# Mutations in a nanobody designed against a bacterial tetratricopeptide repeat protein

Target, a bacterial tetratricopeptide repeat protein (possibly a single domain): MPSSDLTARMYFDQGQTAFTRGDYSGAEEYFKKAVEKDPQYHEAHRFLAESFEKQGFAHRARNAWERLHRITRDTAEQAEIKKRIDAL

Starting nanobody: QVQLVESGGGLVQAGGSLRLSCAASGATSSLLAITWFRQAPGKEREFVAAVYWSSGSTTYLPSVKGRFTISRDNAKNTVYLQMSSLKPEDTAVYYCGGYALDLGPNLEIYIYWGQGTQVTVSS

A model of the two together, with the target as the first chain:
């Protein structure tokens, strides 16, 4: 779900651009800004966690997935996130 | 520094159409989005539509969705708001807002405003 916060969306878009080109450190910075602006920004939390995974930061990735898990209502998605957490 | 100039406002009868333009100049490579806001007398400024530069995606105020279309012409650094099926409640000054990224250590986003263009919809 995209954020209703305009600047959160802008940070997320920048993070996506960095992520797509393999700049996972840069993507992480932008996704952090997005979740700071909108703590309920589901998609930004997901990509932040994935950015940590791509960089090999297992502990940070786990923490980011746990934050996403706390804001997720859909039970199928909760189970998916738990599998990602358990695999780290 | 980004400068924004709106144009295309005017007087139109209900059911009519107008196309607003927002021409951006200056440091336009830093733009993240162009937005339209409107402000009617005695009311707070209200978001209308946005186009995001990186993704090309758009968002709309629910009450204008399906009637208004935001688009961009990258060659001219211009954003348009095509307004159709206009209603008296759409009467307002329409402002173009440009959101720009400062690449400094904090990655701050600044907004630049145009001067506004009046849209008046008569019944």

The site is helical, combining the target's hydrophobic Leu6 and Met10 and aromatic Tyr11 and Tyr30 with polar residues including Arg9, Asp13, Gln14 and Lys33. All three of the nanobody's binding loops, CDR1, CDR2 and CDR3, reach it, as does framework Phe47.

Nothing here is measured in the laboratory: structures and outcomes alike are computed. Residues are numbered sequentially along each chain, without an antibody numbering scheme. Each variant mutates the running best, initially the starting nanobody, and is compared with it.

## Leucine 103 to phenylalanine, leucine 107 to isoleucine and isoleucine 109 to valine

The predicted change in binding for these CDR3 mutations is a decrease, and they are not kept. Originally, Leu103 grazes the target's Tyr30, Leu107 rests against that ring while its backbone hydrogen-bonds to Tyr11, and Ile109 covers the target's Thr7, Met10 and Tyr11. The variant has no reliable pose. Altered branching at 107 or a shorter side chain at 109 may spoil the fit, but neither is tested alone.

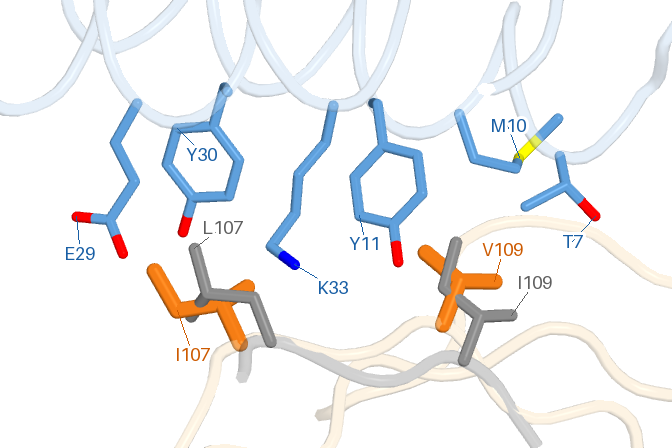
Leucine 107 to isoleucine and isoleucine 109 to valine near the target's Met10, Tyr11 and Tyr30, with old side chains gray, new ones orange and target residues blue. Dashes in these pictures mark polar contacts in a single prediction; some don't hold up in repeat predictions, and the text doesn't count them.

## Asparagine 106 to valine

After this CDR3 mutation, the nanobody likely binds far more loosely, so Asn106 stays. Its backbone hydrogen-bonds to the target's Lys33, whereas the valine variant cannot be placed with confidence. Valine branches close to the backbone and may resist the loop conformation that this bond requires.

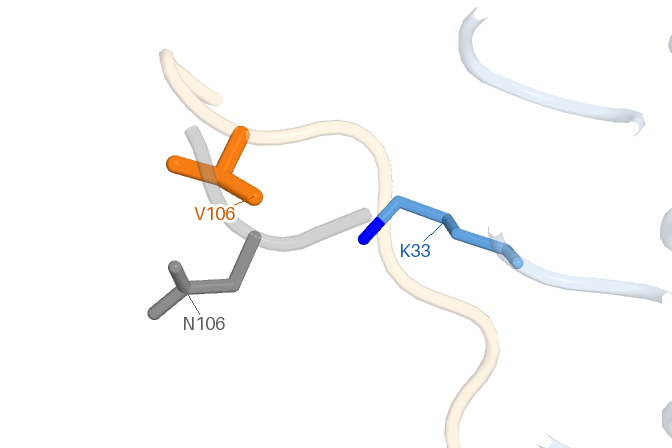
Asparagine 106 to valine beside the target's Lys33.

## Tyrosine 52 to leucine

This CDR2 variant is predicted to bind the target better and becomes the running best. Tyr52 lies against the target's Arg9 and Met10, while leucine meets Arg9 and Asp13. The nanobody's Ala50 replaces Phe47 against the target's Leu6, and its Tyr99 and Ile109 lose contact with the target's Thr7. The smaller side chain may let CDR2 settle more comfortably against the helix.

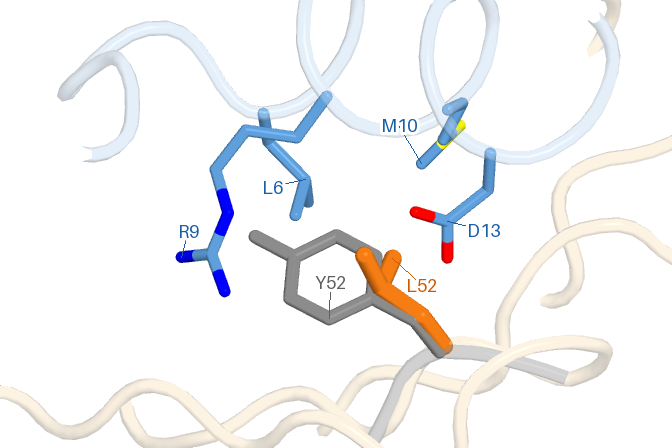
Tyrosine 52 to leucine among the target's Leu6, Arg9, Met10 and Asp13.

## Leucine 52 to tyrosine, serine 57 to alanine and leucine 107 to lysine

The modeled complex suggests that these mutations greatly loosen binding, and they are discarded. Lys107 keeps contact with the target's Tyr30 and forms a salt bridge with Glu29, but lacks leucine's backbone bond to Tyr11. The nanobody's Glu108 gains bonds to the target's Tyr11 and Lys33. In CDR2, Tyr52 meets only the target's Met10, Ala57 cannot make serine's hydrogen bond to Arg9, and Ser55 releases Asp13. The new charge pairs apparently fail to offset these losses.

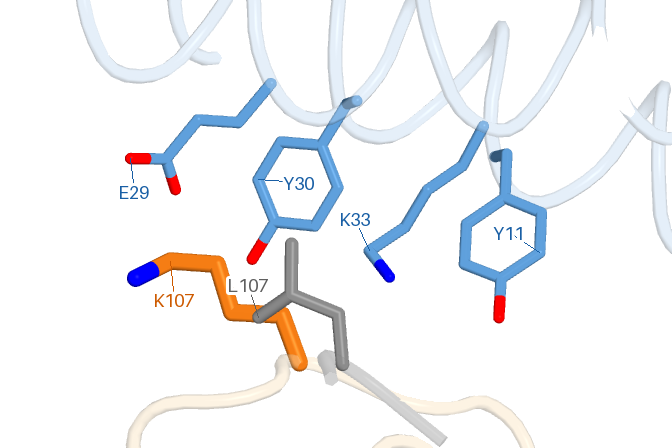
Leucine 107 to lysine near the target's Tyr11, Glu29, Tyr30 and Lys33.

## Serine 54 to lysine, threonine 58 to valine and leucine 103 to phenylalanine

The computed effect on binding is a large decrease, leaving the running best unchanged. The original residues make only glancing target contacts: Ser54 with Asp13, Gln14 and Thr17, Thr58 with Arg9, and Leu103 with Tyr30. No dependable pose emerges. Lysine or phenylalanine may crowd the interface edge, although the contacts cannot establish this.

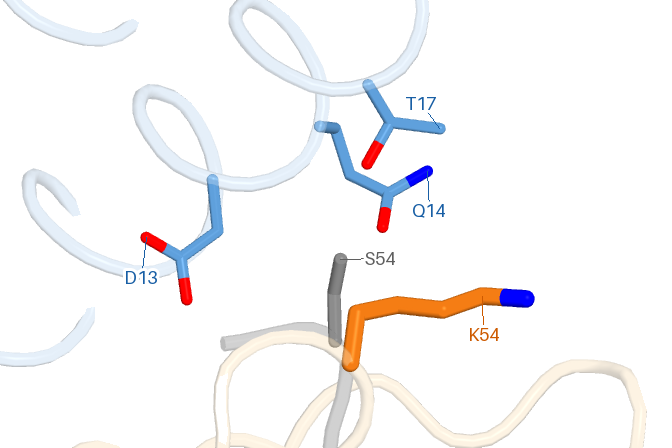
Serine 54 to lysine, overlaid on the earlier design's pose, near the target's Asp13, Gln14 and Thr17.

## Tyrosine 99 to valine

With valine at this CDR3 position, the nanobody is expected to bind much more weakly, so tyrosine is retained. Tyr99 lies against the target's Leu6 and Met10, and the variant's placement is uncertain. Valine is also hydrophobic, but probably too short to cover the surface that the aromatic ring reaches.

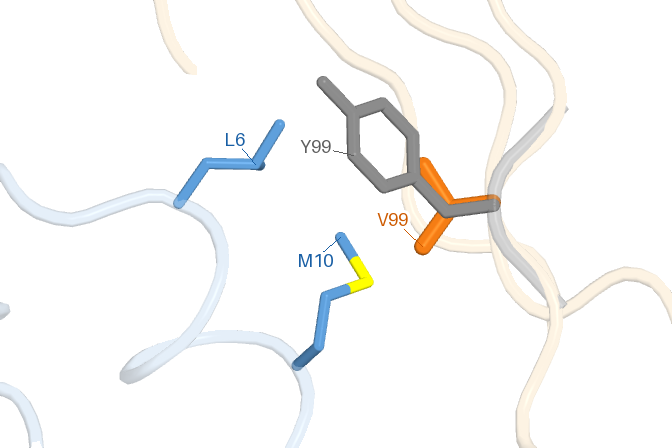
Tyrosine 99 to valine beside the target's Leu6 and Met10.

## Glutamate 108 to methionine

This CDR3 variant is predicted to bind far worse and is dropped. Glu108 only brushes the target's Tyr11, yet with methionine no convincing complex is found. That slight contact does not explain the loss, though the negative charge may be useful near the target's Lys33.

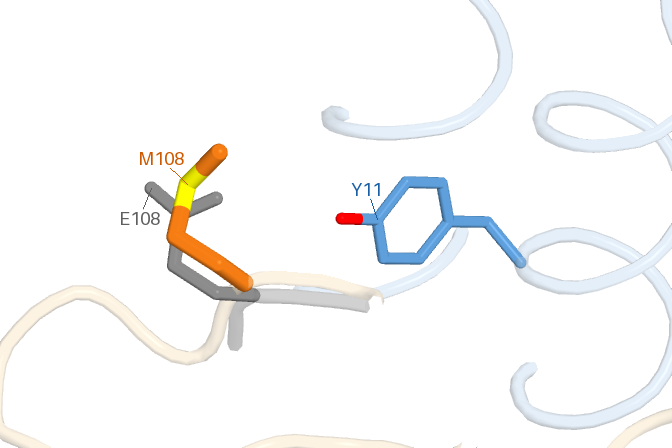
Glutamate 108 to methionine, overlaid on the earlier design's pose, beside the target's Tyr11.

## Serine 54 to asparagine

The modeled complex suggests essentially unchanged binding, and Ser54 stays. Where serine makes marginal contacts, Asn54 hydrogen-bonds to the target's Gln14 and Thr17 and, through its backbone, to Asp13. The nanobody's Ser55 also gains a backbone bond to that aspartate. Such bonds may largely replace bonds to water, giving little net benefit.

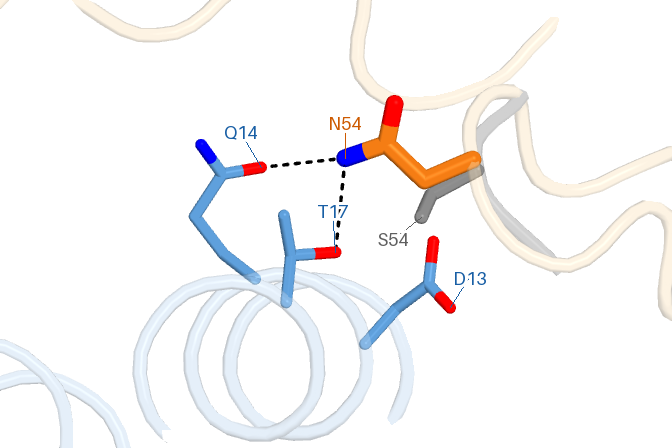
Serine 54 to asparagine near the target's Asp13, Gln14 and Thr17.

## Tryptophan 53 to leucine, leucine 103 to arginine and asparagine 106 to glycine

The predicted change in binding is an increase, and all three mutations enter the running best. Arg103 exchanges leucine's light touch on the target's Tyr30 for a hydrogen bond to Gln14. Gly106 preserves the backbone bond to the target's Lys33, consistent with a loop shape that glycine and asparagine adopt more readily than valine. CDR2 position 53 makes no steady target contact with either residue. Arginine's new bond is a plausible contributor, but its effect is not isolated.

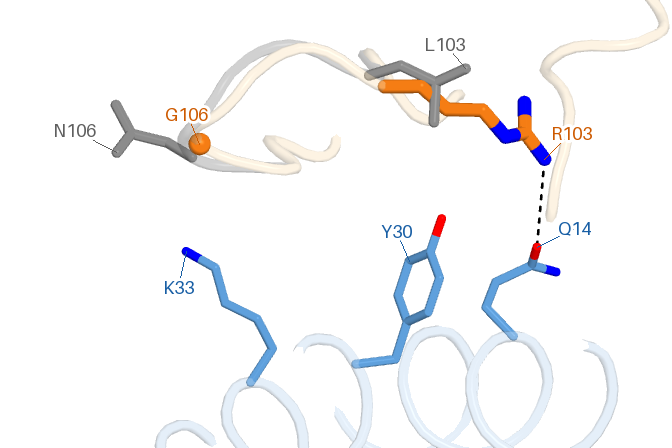
Asparagine 106 to glycine and leucine 103 to arginine near the target's Gln14, Tyr30 and Lys33.

## Serine 55 to aspartate, arginine 103 to serine and isoleucine 109 to leucine

After these mutations, binding is likely much looser, and none is kept. Asp55 trades serine's hydrogen bond to the target's Asp13 for a salt bridge with Arg9, while Ser103 loses arginine's bond to Gln14. Leu109 keeps the target's Met10 and Tyr11 and adds Thr7, and the nanobody's Glu108 pairs with the target's Lys33. Losing the Gln14 bond, or bringing a carboxylate near Asp13, may outweigh these gains.

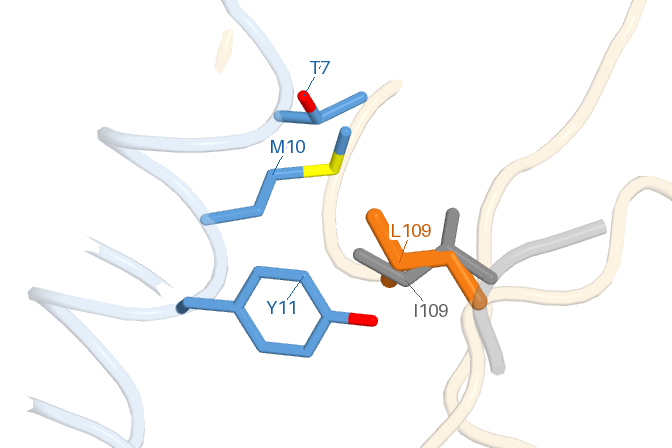
Isoleucine 109 to leucine against the target's Thr7, Met10 and Tyr11.

## Isoleucine 34 to methionine

This CDR1 variant is expected to bind about as well as the running best, which keeps Ile34. Neither residue contacts the target consistently. This position usually faces the core of a nanobody, where one hydrophobic side chain can plausibly replace another.

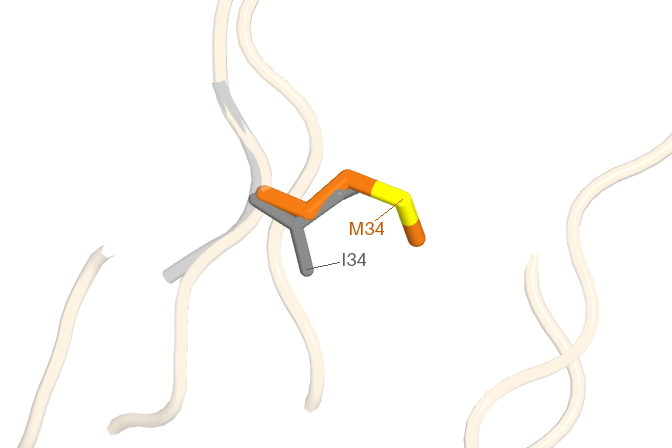
Isoleucine 34 to methionine, with no target residue close enough to be drawn.

## Leucine 101 to arginine, leucine 107 to phenylalanine and glutamate 108 to alanine

Modeling suggests that these CDR3 mutations sharply weaken binding, and they are set aside. Both leucines ordinarily lie against the target's Tyr30, and Leu107 and Glu108 also meet its Tyr11. The variant yields no trustworthy pose. Added charge and bulk may disrupt the packing around Tyr30, but removing Glu108, already unfavorable with methionine, could also be responsible.

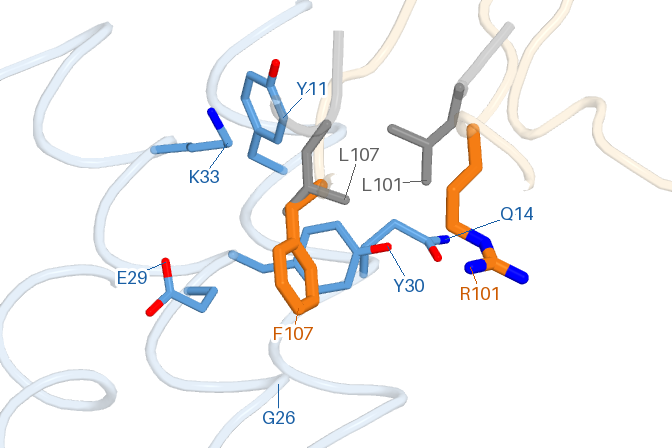
Leucine 107 to phenylalanine and leucine 101 to arginine near the target's Tyr11, Glu29, Tyr30 and Lys33.

## Leucine 32 to isoleucine, aspartate 102 to asparagine and tyrosine 110 to lysine

The computed effect on binding is an increase, making this variant the running best. In CDR1, Ile32 meets the target's Met10 and Gln14 just as leucine does. CDR3 positions 102 and 110 have no persistent target contact before or after. Elsewhere, the nanobody's Ser54 shifts a hydrogen bond from the target's Thr17 to Gln14, and Ser55 gains a backbone bond to Asp13. The benefit may be indirect and cannot be assigned to one mutation.

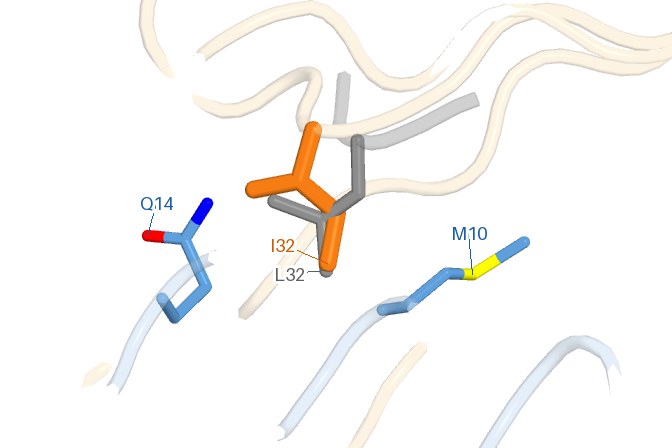
Leucine 32 to isoleucine against the target's Met10 and Gln14.

## Alanine 50 to serine, leucine 52 to glycine and glycine 106 to serine

With these mutations, the nanobody likely binds far less tightly, and the running best stands. Ala50 contacts the target's Leu6, Leu52 its Arg9 and Asp13, and Gly106 its Lys33. The variant's position on the target is unresolved. Glycine probably leaves a gap at 52, while serine may be too polar at 50 or too restrictive at 106.

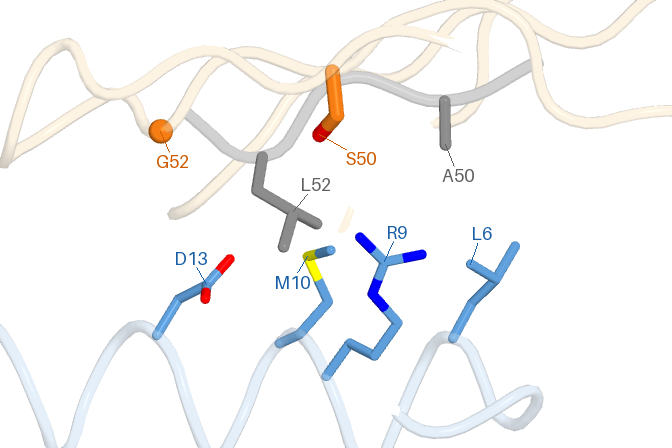
Leucine 52 to glycine and alanine 50 to serine near the target's Leu6, Arg9, Met10 and Asp13.

## Threonine 35 to isoleucine, serine 54 to proline and arginine 103 to asparagine

This variant is predicted to bind much worse and is not carried forward. Ile35 in CDR1 meets the target's Met10 more fully than threonine does. However, Pro54 loses serine's bonds to the target's Asp13 and Gln14, and Asn103 loses arginine's bond to Gln14. The nanobody's Ala50 and Ser55 also shed contacts, although Leu53 gains a backbone bond to Gln14. Proline, lacking both a hydroxyl and a backbone amide hydrogen, may disrupt this polar network.

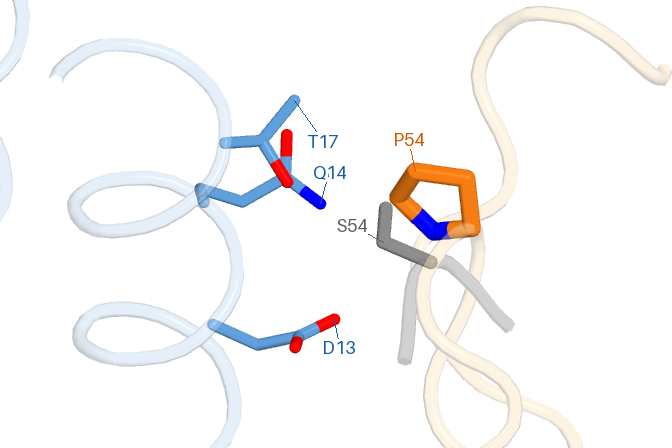
Serine 54 to proline near the target's Asp13, Gln14 and Thr17.

## Arginine 103 to valine, leucine 107 to methionine and isoleucine 109 to methionine

The modeled complex points to much looser binding, so these mutations are dropped. Val103 cannot make arginine's hydrogen bond to the target's Gln14. Met107 still lies against the target's Glu29, Tyr30 and Lys33 but lacks the backbone bond to Tyr11. Met109 adds the target's Thr7 to Met10 and Tyr11. Retained packing seems insufficient without the hydrogen bonds, though the mutations' effects cannot be separated.

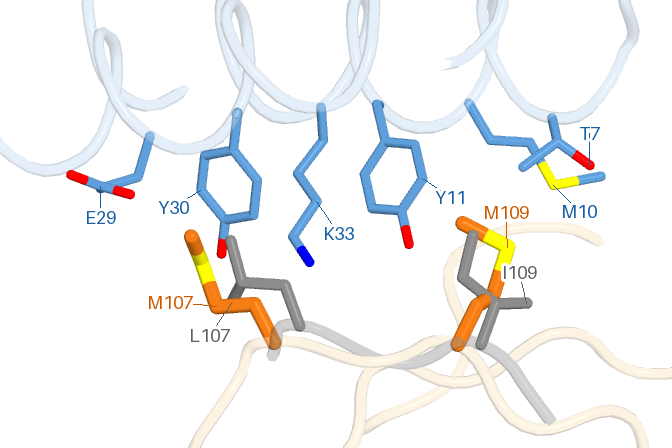
Leucine 107 and isoleucine 109 to methionine near the target's Met10, Tyr11, Tyr30 and Lys33.

## Serine 54 to arginine, threonine 58 to isoleucine and glycine 106 to histidine

The predicted change in binding is a large decrease, and the running best is retained. Arg54 gives up serine's bonds to the target's Asp13 and Gln14 and approaches the like-charged Arg21. Ile58 loses threonine's slight contact with the target's Arg9. His106 loses the backbone bond to the target's Lys33, which Leu107 takes up while releasing Tyr11. Charge repulsion and a rearranged CDR3 may both contribute.

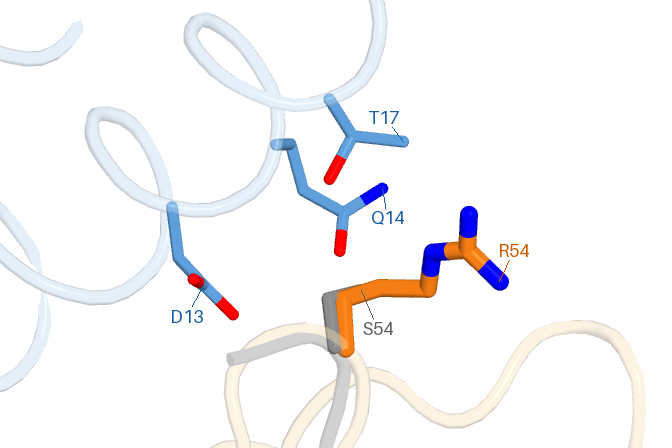
Serine 54 to arginine near the target's Asp13, Gln14 and Thr17.

## The final design and what the predictions favor

The best design overall carries Ile32, Leu52, Leu53, Asn102, Arg103, Gly106 and Lys110. It has a confidently modeled interface and is predicted to bind far better than the starting nanobody.

Final nanobody: QVQLVESGGGLVQAGGSLRLSCAASGATSSLIAITWFRQAPGKEREFVAAVLLSSGSTTYLPSVKGRFTISRDNAKNTVYLQMSSLKPEDTAVYYCGGYALNRGPGLEIKIYWGQGTQVTVSS

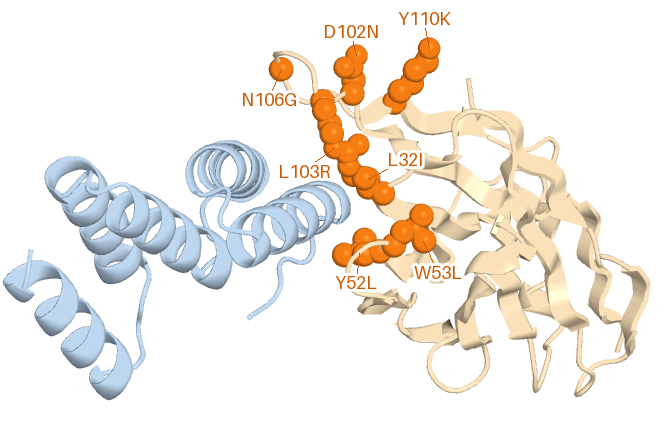
The final complex, with the target pale blue, the nanobody pale orange and side chains that differ from the start as orange spheres.

The predictions favor close-fitting nonpolar cover for the target's exposed hydrophobic and aromatic residues. The nanobody's Ile32, Ala33, Tyr99 and Ile109 surround the target's Met10, Phe47 and Ala50 meet its Leu6, and Leu101 and Leu107 flank its Tyr30. Leucine is preferred to tyrosine at nanobody position 52, and tyrosine to valine at 99.

The target's Arg9, Asp13 and Gln14 are served by small hydrogen-bonding side chains in CDR2 (Ser54, Ser55, Ser57 and Thr59), with the longer Arg103 reaching Gln14 from CDR3. Asparagine is also tolerated at 54. The nanobody's backbone at 106 and 107 bonds to the target's Lys33 and Tyr11, an arrangement compatible with glycine or asparagine followed by leucine.

Single mutations argue against valine at nanobody positions 99 and 106 and methionine at 108. Combined mutations, less decisively, argue against positive charge or proline at 54 and against replacing Arg103, Leu107 or Ile109. Extra salt bridges or packing contacts do not rescue predicted binding in the variants that give up existing hydrogen bonds to gain them.